# Shaping a minibinder against a HicB family antitoxin

The target is a HicB family antitoxin, or possibly one domain of it, from a type II toxin-antitoxin system of a Flavobacteriales bacterium.

Target sequence: MKLTALIEKSEDGWFVGQLEEFPEVLSQGKTLSEVKSNLLDALSVLVDANRESVAFNNKGKTVIREQLEVV

The starting minibinder, 94 residues long: SERLRLPRVILRNHRAARYLVRTRGVNSEAEVAAYTNLFNELLIVAEKAGARDRVEGLLERALEVVANSEALEEVLEELVEVGEEIVEEQEAAE

Predicted starting complex, target first:
Amino acid sequence: MKLTALIEKSEDGWFVGQLEEFPEVLSQGKTLSEVKSNLLDALSVLVDANRESVAFNNKGKTVIREQLEVV
Amino acid sequence: SERLRLPRVILRNHRAARYLVRTRGVNSEAEVAAYTNLFNELLIVAEKAGARDRVEGLLERALEVVANSEALEEVLEELVEVGEEIVEEQEAAE
Repeated sequence: MKLTALIEKSEDGWFVGQLEEFPEVLSQGKTLSEVKSNLLDALSVLVDANRESVAFNNKGKTVIREQLEVV
Repeated sequence: SERLRLPRVILRNHRAARYLVRTRGVNSEAEVAAYTNLFNELLIVAEKAGARDRVEGLLERALEVVANSEALEEVLEELVEVGEEIVEEQEAAE
């Protein structure tokens, strides 16, 4: 699965980006390459935080854990 | 340790969000929910590092000012400084 970044250059010369698939994932950078890297970093950090939140909310509960691959 | 740099990720996200609100008038409720999860993760990480009390007050203030984008940015800037100090102390102690 591939993600799409929507990126624009601000009047100050910075790049501002947002993911289409995860609209809460935003970032900025001095270059196009940097803002793309920062968006992926922000997504990774958000996913990890969500995993921890869900794990905490289900602590002590009997659950089945299954991994899924996106095709 | 690496998660103690979470405030920098949050700050970049918030600055980008402020830019889009200013220029396009967009509003994102998903942004608020993402902040809550990230703040909780930072508190957990700081607790594991023995530094909970160094971030707890700033995180409480961040939640108090979450609707004021300028005030929230200032709090996030302070969180970045604190998080980097904790990381530097951990690296020096190894």

The site on the target combines strands (including Glu8, Val16 and Leu26 to Gln28), a loop (Pro23 to Val25) and a helical surface (Asn38 to Ser53). It mixes hydrophobic side chains with several acidic ones, and the binder meets it with its first two helices.

All structures and binding outcomes here come from computation, not from measurement. Each step makes swaps in the parent sequence, meaning the best binder so far, and is judged against it.

## 1. Leu20Thr and Leu38Ile

Binder Leu20, in helix 1, rests on target Val16, while Leu38, in helix 2, lies against target Val45 and Leu46. Provided both swaps are present, the binder's hold is predicted to loosen sharply. No reliable bound arrangement emerges, perhaps because β-branched side chains suit these helical positions less well than leucine. The parent sequence stays.

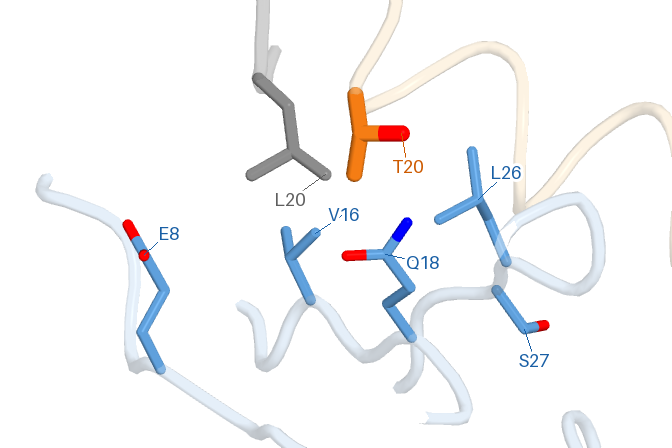
Leu20Thr, laid onto the parent's pose near target Val16 and Leu26, with the old side chain gray, the new one orange and target residues blue. Throughout, dashed lines are the polar contacts of just the one model drawn; only those that persist from model to model count as bonds in the text.

## 2. Val9Asn and Arg12Lys

In binder helix 1, Val9 touches target Ala42 and Val45, and Arg12 meets target Gln28 and Asn38 while forming a salt bridge with Asp41. Predicted binding after these swaps deteriorates greatly, so both are dropped. The binder cannot be placed with confidence. A polar amide may suit the hydrophobic patch poorly, though lysine could share the blame.

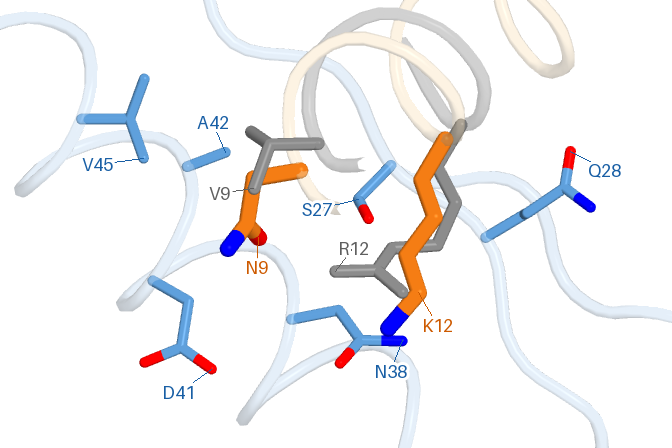
Val9Asn and Arg12Lys beside target Gln28, Asn38, Asp41, Ala42 and Val45.

## 3. Tyr19Val and Ala34Asn

Binder Tyr19, in helix 1, hydrogen-bonds to target Glu8 and covers Ser10 and Val16. Ala34, in helix 2, only grazes target Glu24 and Leu46. It would seem that the pair leaves predicted affinity far lower, and neither is kept. There is no dependable complex to inspect, but both new residues are relatively poor helix formers, which may matter.

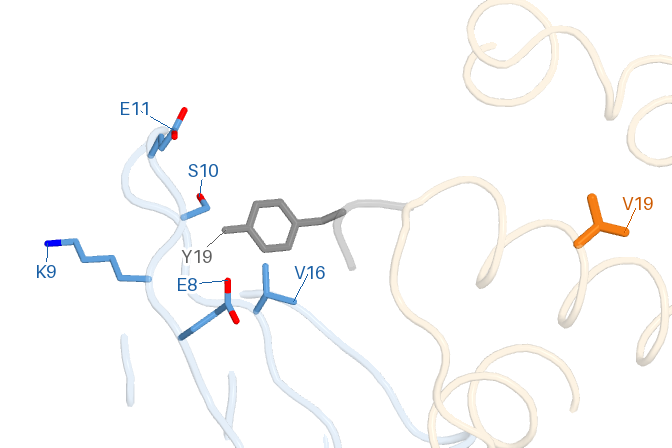
Tyr19Val, laid onto the parent's pose near target Glu8, Ser10 and Val16.

## 4. Val9Ile and Asn13Ile

Binder Val9 sits on target Ala42 and Val45, and Asn13, a turn along, hydrogen-bonds to the backbone of target Glu24 and Leu26. The computed consequence is that binding worsens greatly, and the parent sequence stands. No convincing pose is found. Isoleucine may crowd position 9, and its side chain cannot form hydrogen bonds at 13.

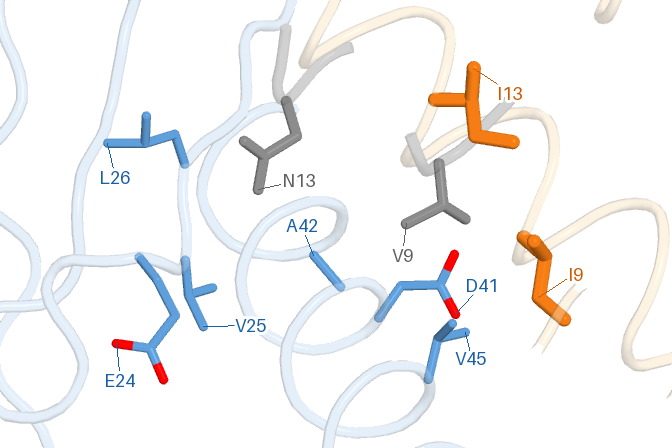
Val9Ile and Asn13Ile, laid onto the parent's pose near target Glu24, Leu26, Ala42 and Val45.

## 5. Tyr19Thr and Glu31Lys

Binder Tyr19 lies across target Glu8, Ser10 and Val16, whereas Glu31, in helix 2, just brushes target Glu24. With these swaps present, the modelled hold loosens severely, and both are discarded. The binder's placement is too uncertain for contacts to explain the loss, although threonine, like valine, brings β-branching to position 19.

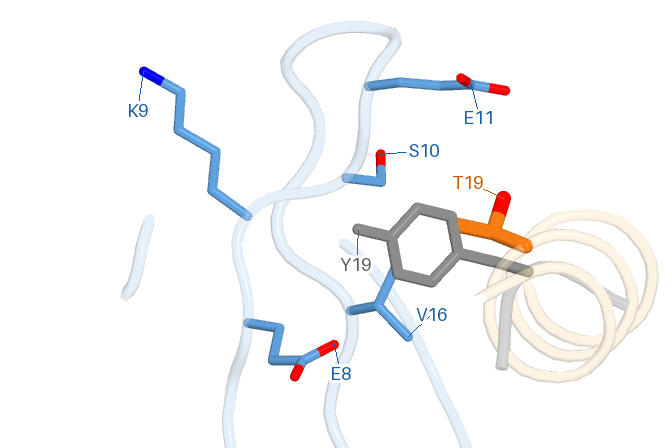
Tyr19Thr with target Glu8, Ser10 and Val16.

## 6. Asn13Gln and His14Val

Binder Asn13 bonds to the target backbone at Glu24 and Leu26, while its neighbor His14 has no lasting target contact. Predicted binding after these swaps improves greatly, and both enter the parent sequence.

Gln13 gives up the backbone bonds and leans on target Ala42. Elsewhere, binder Leu20 gains target Leu26, and binder Ala34 and Asn37 reach target Pro23 and Glu24, respectively. Binder Arg3, Asn37 and Leu38 lose links to the target's helical surface. A shift toward the loop may underlie the gain, but neither swap can be credited alone.

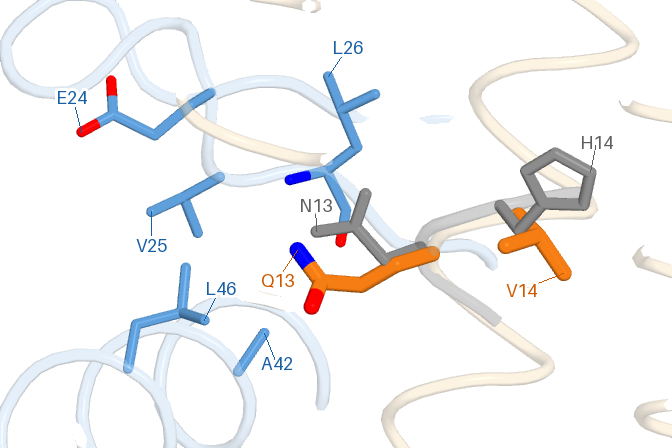
Asn13Gln and His14Val with target Glu24, Leu26, Ala42 and Leu46.

## 7. Ala16Gln and Glu41Arg

Binder Ala16, in helix 1, nestles against target Leu26 and Ser27. Glu41, in helix 2, touches target Leu46 and sits near the like-charged Glu24. The swaps appear to leave computed affinity much lower and are rejected.

Gln16 hydrogen-bonds to target Gln28 and Arg41 to target Asn50, yet binder Arg15 and Leu20 lose contacts with the strands. A longer residue at 16 may push helix 1 out of place, a reminder that new hydrogen bonds need not mean a better fit.

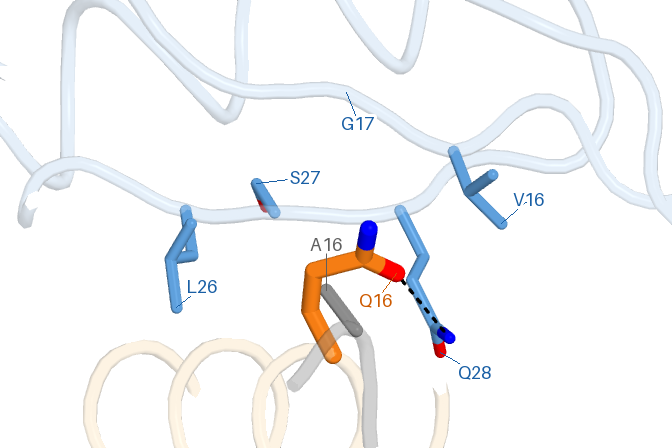
Ala16Gln with target Val16, Leu26, Ser27 and Gln28.

## 8. Arg15Tyr and Arg22Phe

In binder helix 1, Arg15 leans on target Gln28 and Arg22 makes no consistent contact. The predicted consequence is that binding holds about level, so the parent sequence is retained. Tyr15 still meets Gln28 and Phe22 finds no regular partner, suggesting that neither positive charge is essential.

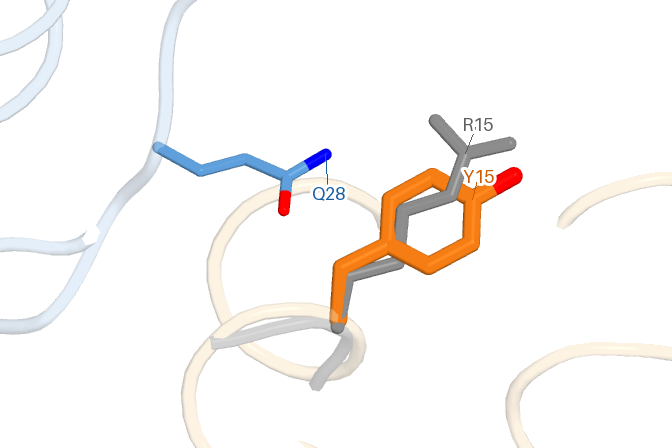
Arg15Tyr beside target Gln28.

## 9. Val9Thr and Ile44Ser

Binder Val9 contacts target Ala42 and Val45, and Ile44, in helix 2, contacts target Ala49. Provided these swaps are present, the binder's hold is expected to stay much the same. Neither is adopted. Thr9, shaped like valine, keeps both contacts and hydrogen-bonds to target Asp41, while Ser44 scarcely reaches Ala49. The two effects may be small or may cancel.

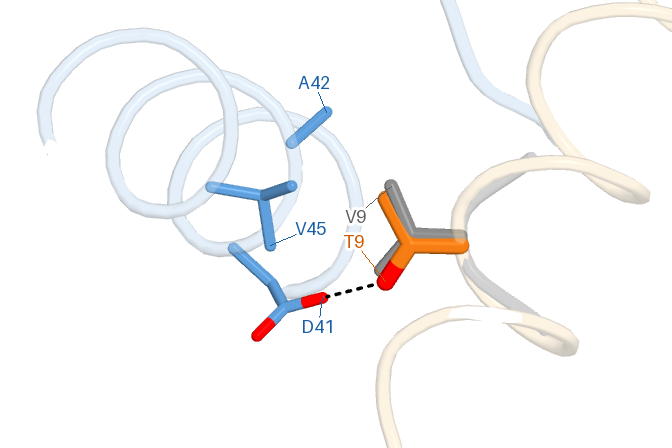
Val9Thr with target Asp41, Ala42 and Val45.

## 10. Ala17Leu and Tyr19Ile

In binder helix 1, Ala17 skims target Leu26, and Tyr19 engages target Glu8, Ser10 and Val16. Modelled binding after these swaps deteriorates, and both are set aside. Leu17 now presses on Leu26, but Ile19 retains only Val16, and binder Arg24 loses its salt bridge to target Glu8. Losses around Glu8 may outweigh the added packing.

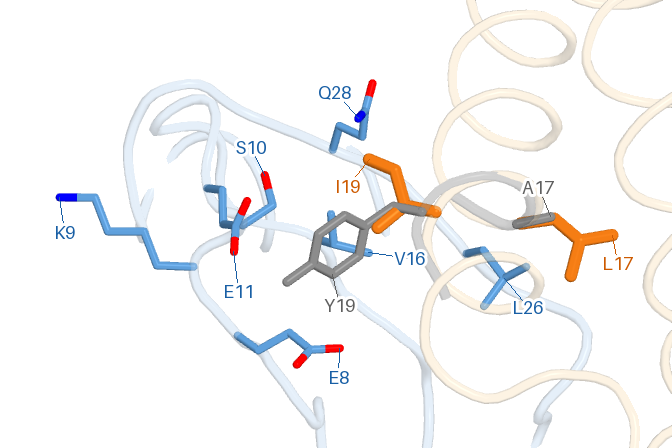
Ala17Leu and Tyr19Ile with target Glu8, Ser10, Val16 and Leu26.

## 11. Leu38Val and Glu41Arg

Binder Leu38 now lightly touches target Glu24 and Leu26, and binder Glu41 rests on target Leu46. It would seem that this pair leaves predicted affinity lower, so it is not kept. Val38 meets Glu24 and Arg41 hydrogen-bonds to target Asn50, but binder Leu20 slips off target Leu26. That hydrophobic contact may be worth more than the new polar one.

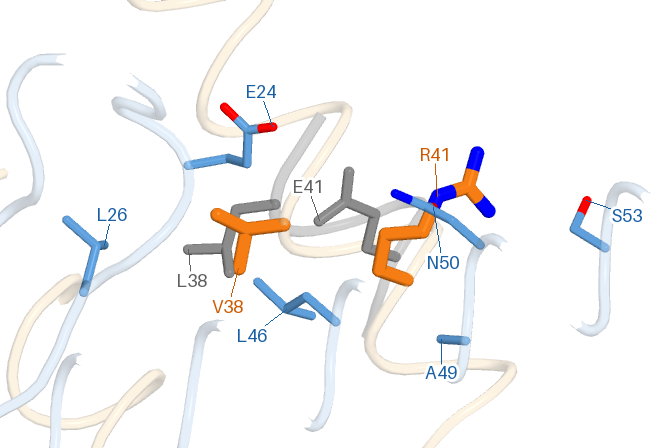
Leu38Val and Glu41Arg with target Glu24, Leu26, Leu46 and Asn50.

## 12. Tyr19Ser and Val45Ile

Binder Tyr19 spans target Glu8, Ser10 and Val16, and the binder's Val45, in helix 2, touches the target's own Val45. The computed result is that binding roughly holds, leaving the parent sequence in place.

Ile45 keeps its contact, while Ser19 hardly reaches the target. The ring therefore seems dispensable here, unless Ile45 compensates. Earlier losses involving position 19 may reflect β-branching or the accompanying swaps.

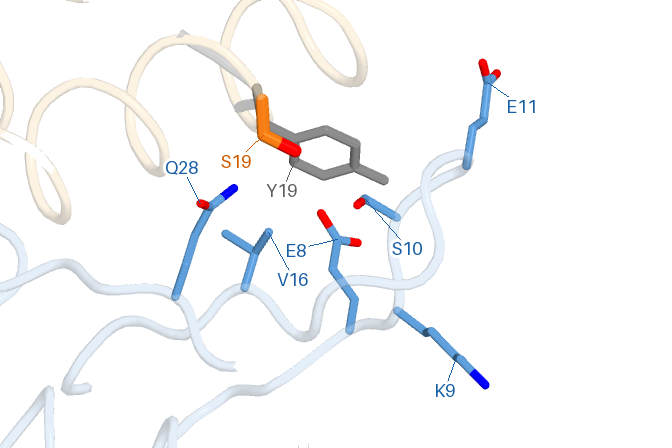
Tyr19Ser with target Glu8, Ser10, Val16 and Gln28.

## 13. Ala34Arg and Tyr35Phe

In binder helix 2, Ala34 sits against target Pro23 and Tyr35 grazes target Leu26. With both swaps present, the predicted hold is about unchanged, and neither is carried forward. Arg34 hydrogen-bonds to target Gln18 and lies along Pro23 and Glu24, while Phe35 stays marginal. The cost of ordering a flexible arginine may offset its added contacts.

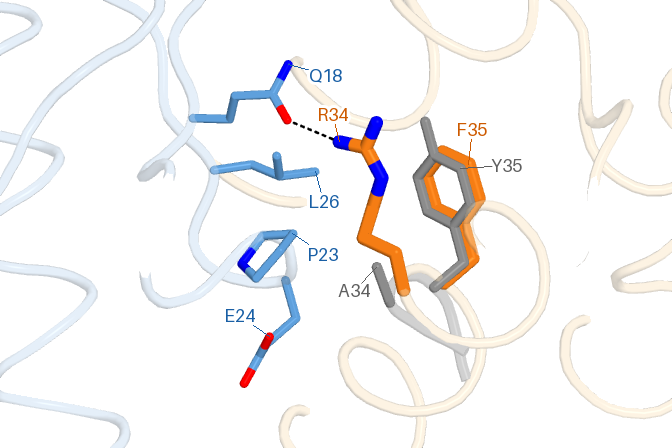
Ala34Arg and Tyr35Phe with target Gln18, Pro23, Glu24 and Leu26.

## 14. Arg15Glu and Ser69Pro

Binder Arg15 touches target Gln28, and Ser69, in helix 4, has no stable target contact. Computed binding after these swaps remains comparable, and the parent sequence stays. Glu15 keeps the contact and adds a hydrogen bond to Gln28, while Pro69 remains uninvolved. Position 15 apparently tolerates even charge reversal.

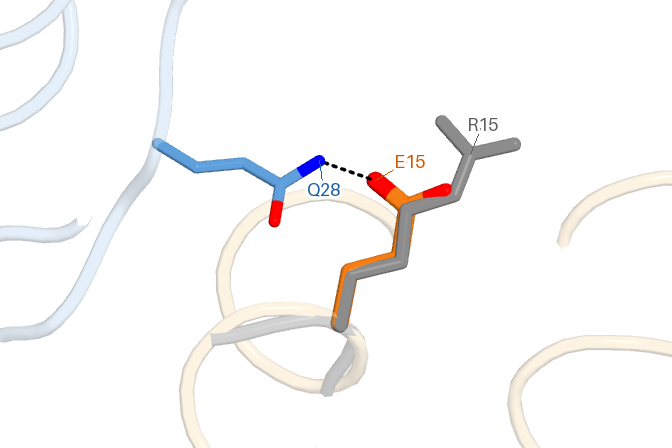
Arg15Glu beside target Gln28.

## 15. Gln13Asn and Glu41Leu

Binder Gln13 rests on target Ala42, and binder Glu41 touches target Leu46 with its charge close to target Glu24. It would seem that these swaps leave predicted affinity higher, and both join the parent sequence.

The restored Asn13 hydrogen-bonds to the backbone of target Leu26. Leu41 fits against target Leu46, Ala49 and Asn50, while binder Ile44 gains target Glu52 and Ser53 and binder Arg5 settles against target Asp41. Leucine plausibly relieves charge repulsion and suits this largely hydrophobic patch, though its share cannot be separated from that of Asn13.

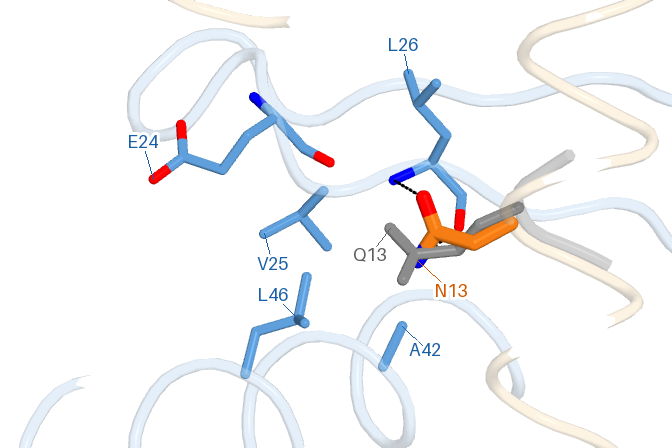
Gln13Asn with target Glu24, Leu26, Ala42 and Leu46.

## 16. Leu6Phe and Leu38Arg

Binder Leu6, in helix 1, lies on target Val45, and binder Leu38 on target Glu24. The modelled consequence is that binding worsens greatly, so both swaps are dropped.

Phe6 keeps its contact, and Arg38 hydrogen-bonds to target Gln18 and the Pro23 backbone. However, binder Val9 loses target Val45, Asn13 loses its backbone bond, and binder Ala34 leaves Pro23. The extra bulk may unseat these close contacts.

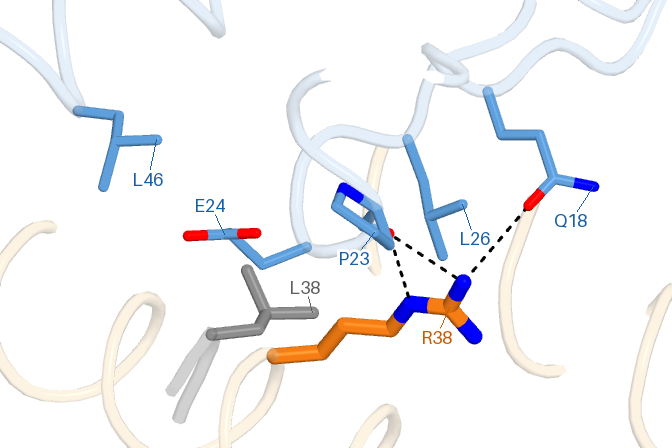
Leu38Arg with target Gln18, Pro23, Glu24 and Leu26.

## 17. Val9Gln and Ala16Ser

Binder Val9 fits against target Ala42 and Val45, and binder Ala16 against target Leu26 and Ser27. Provided both swaps are present, the hold is predicted to loosen sharply. Neither is kept.

Gln9 hydrogen-bonds to target Asp41 and Ser16 to the backbone of target Ser27. Meanwhile, binder Asn13 loses its backbone bond, and binder Arg5 and Leu41 lose some packing. These snug positions probably have little room for larger polar groups.

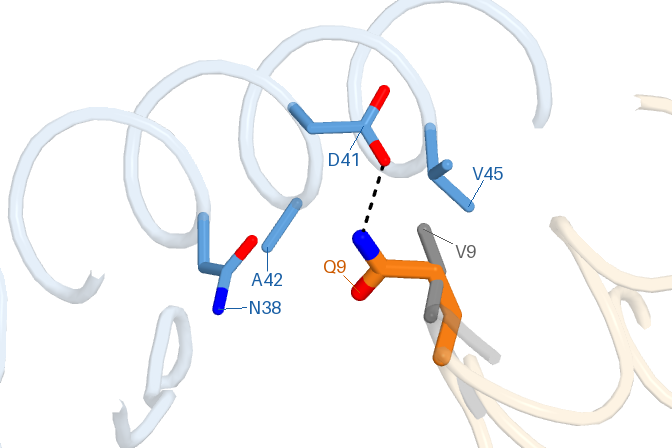
Val9Gln with target Asn38, Asp41, Ala42 and Val45.

## 18. Arg5Gly and Ala16Glu

In binder helix 1, Arg5 forms a salt bridge with target Asp41 and a hydrogen bond with target Ser44, while Ala16 abuts target Leu26 and Ser27. Predicted binding after these swaps deteriorates greatly, and the parent sequence stands. No trustworthy complex results. Glycine removes the charged side chain and may weaken the helix, and glutamate is probably too large for position 16.

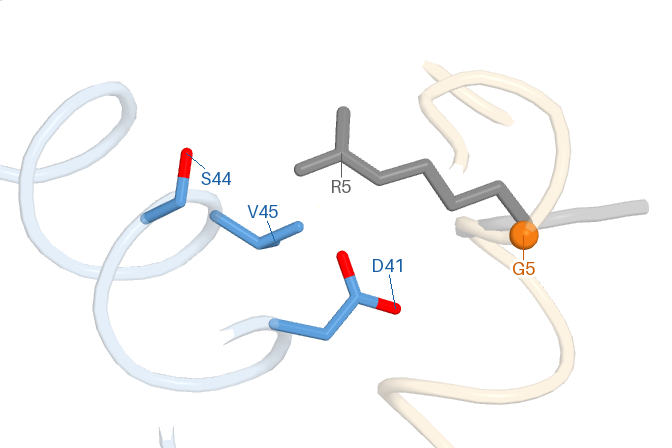
Arg5Gly, laid onto the parent's pose near target Asp41, Ser44 and Val45.

## The resulting design and what the target wants

The best design comes from step 15. It differs from the start only by His14Val and Glu41Leu, since position 13 returns to asparagine. It is predicted to bind far better than the start, with a confidently modelled interface.

Final sequence: SERLRLPRVILRNVRAARYLVRTRGVNSEAEVAAYTNLFNLLLIVAEKAGARDRVEGLLERALEVVANSEALEEVLEELVEVGEEIVEEQEAAE

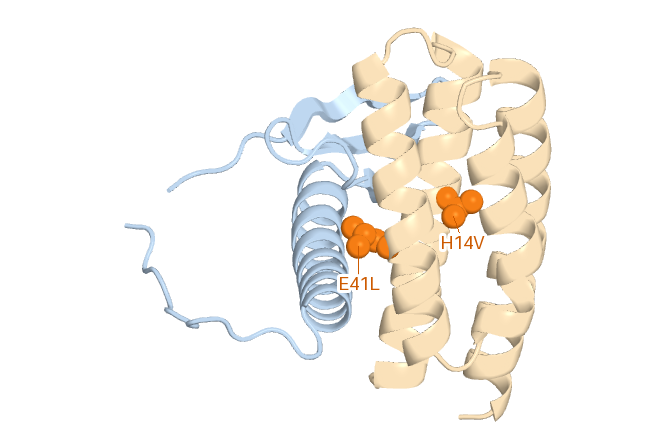
The whole final complex, with the target pale blue, the binder pale orange and the changed side chains, Val14 and Leu41, as orange spheres.

Because the swaps come in pairs, preferences at single positions are inferences. In binder helix 1, the predictions favor a close fit: a valine-sized residue at 9 against target Ala42 and Val45, alanine at 16 against the strand, and leucines at 6 and 20 on hydrophobic surfaces. Position 13 suits an amide, with asparagine reaching the backbone of target Leu26. Binder Arg5 and Arg24 flank this stretch, pairing with target Asp41 and Glu8. Binder Val14 accompanies the large gain, though no contact explains its role.

In helix 2, the predictions favor leucine at 38 beside the target loop and leucine at 41 on target Leu46 and Ala49. Binder positions 15, 22, 34, 35, 44 and 45 appear more forgiving, and 19 accepts serine as well as tyrosine.

The predictions argue against enlarging binder positions 9 and 16, β-branched residues at 19 or 38, and arginine at 38 or 41. On this target, they repeatedly favor preserving close packing over adding a hydrogen bond that disturbs it.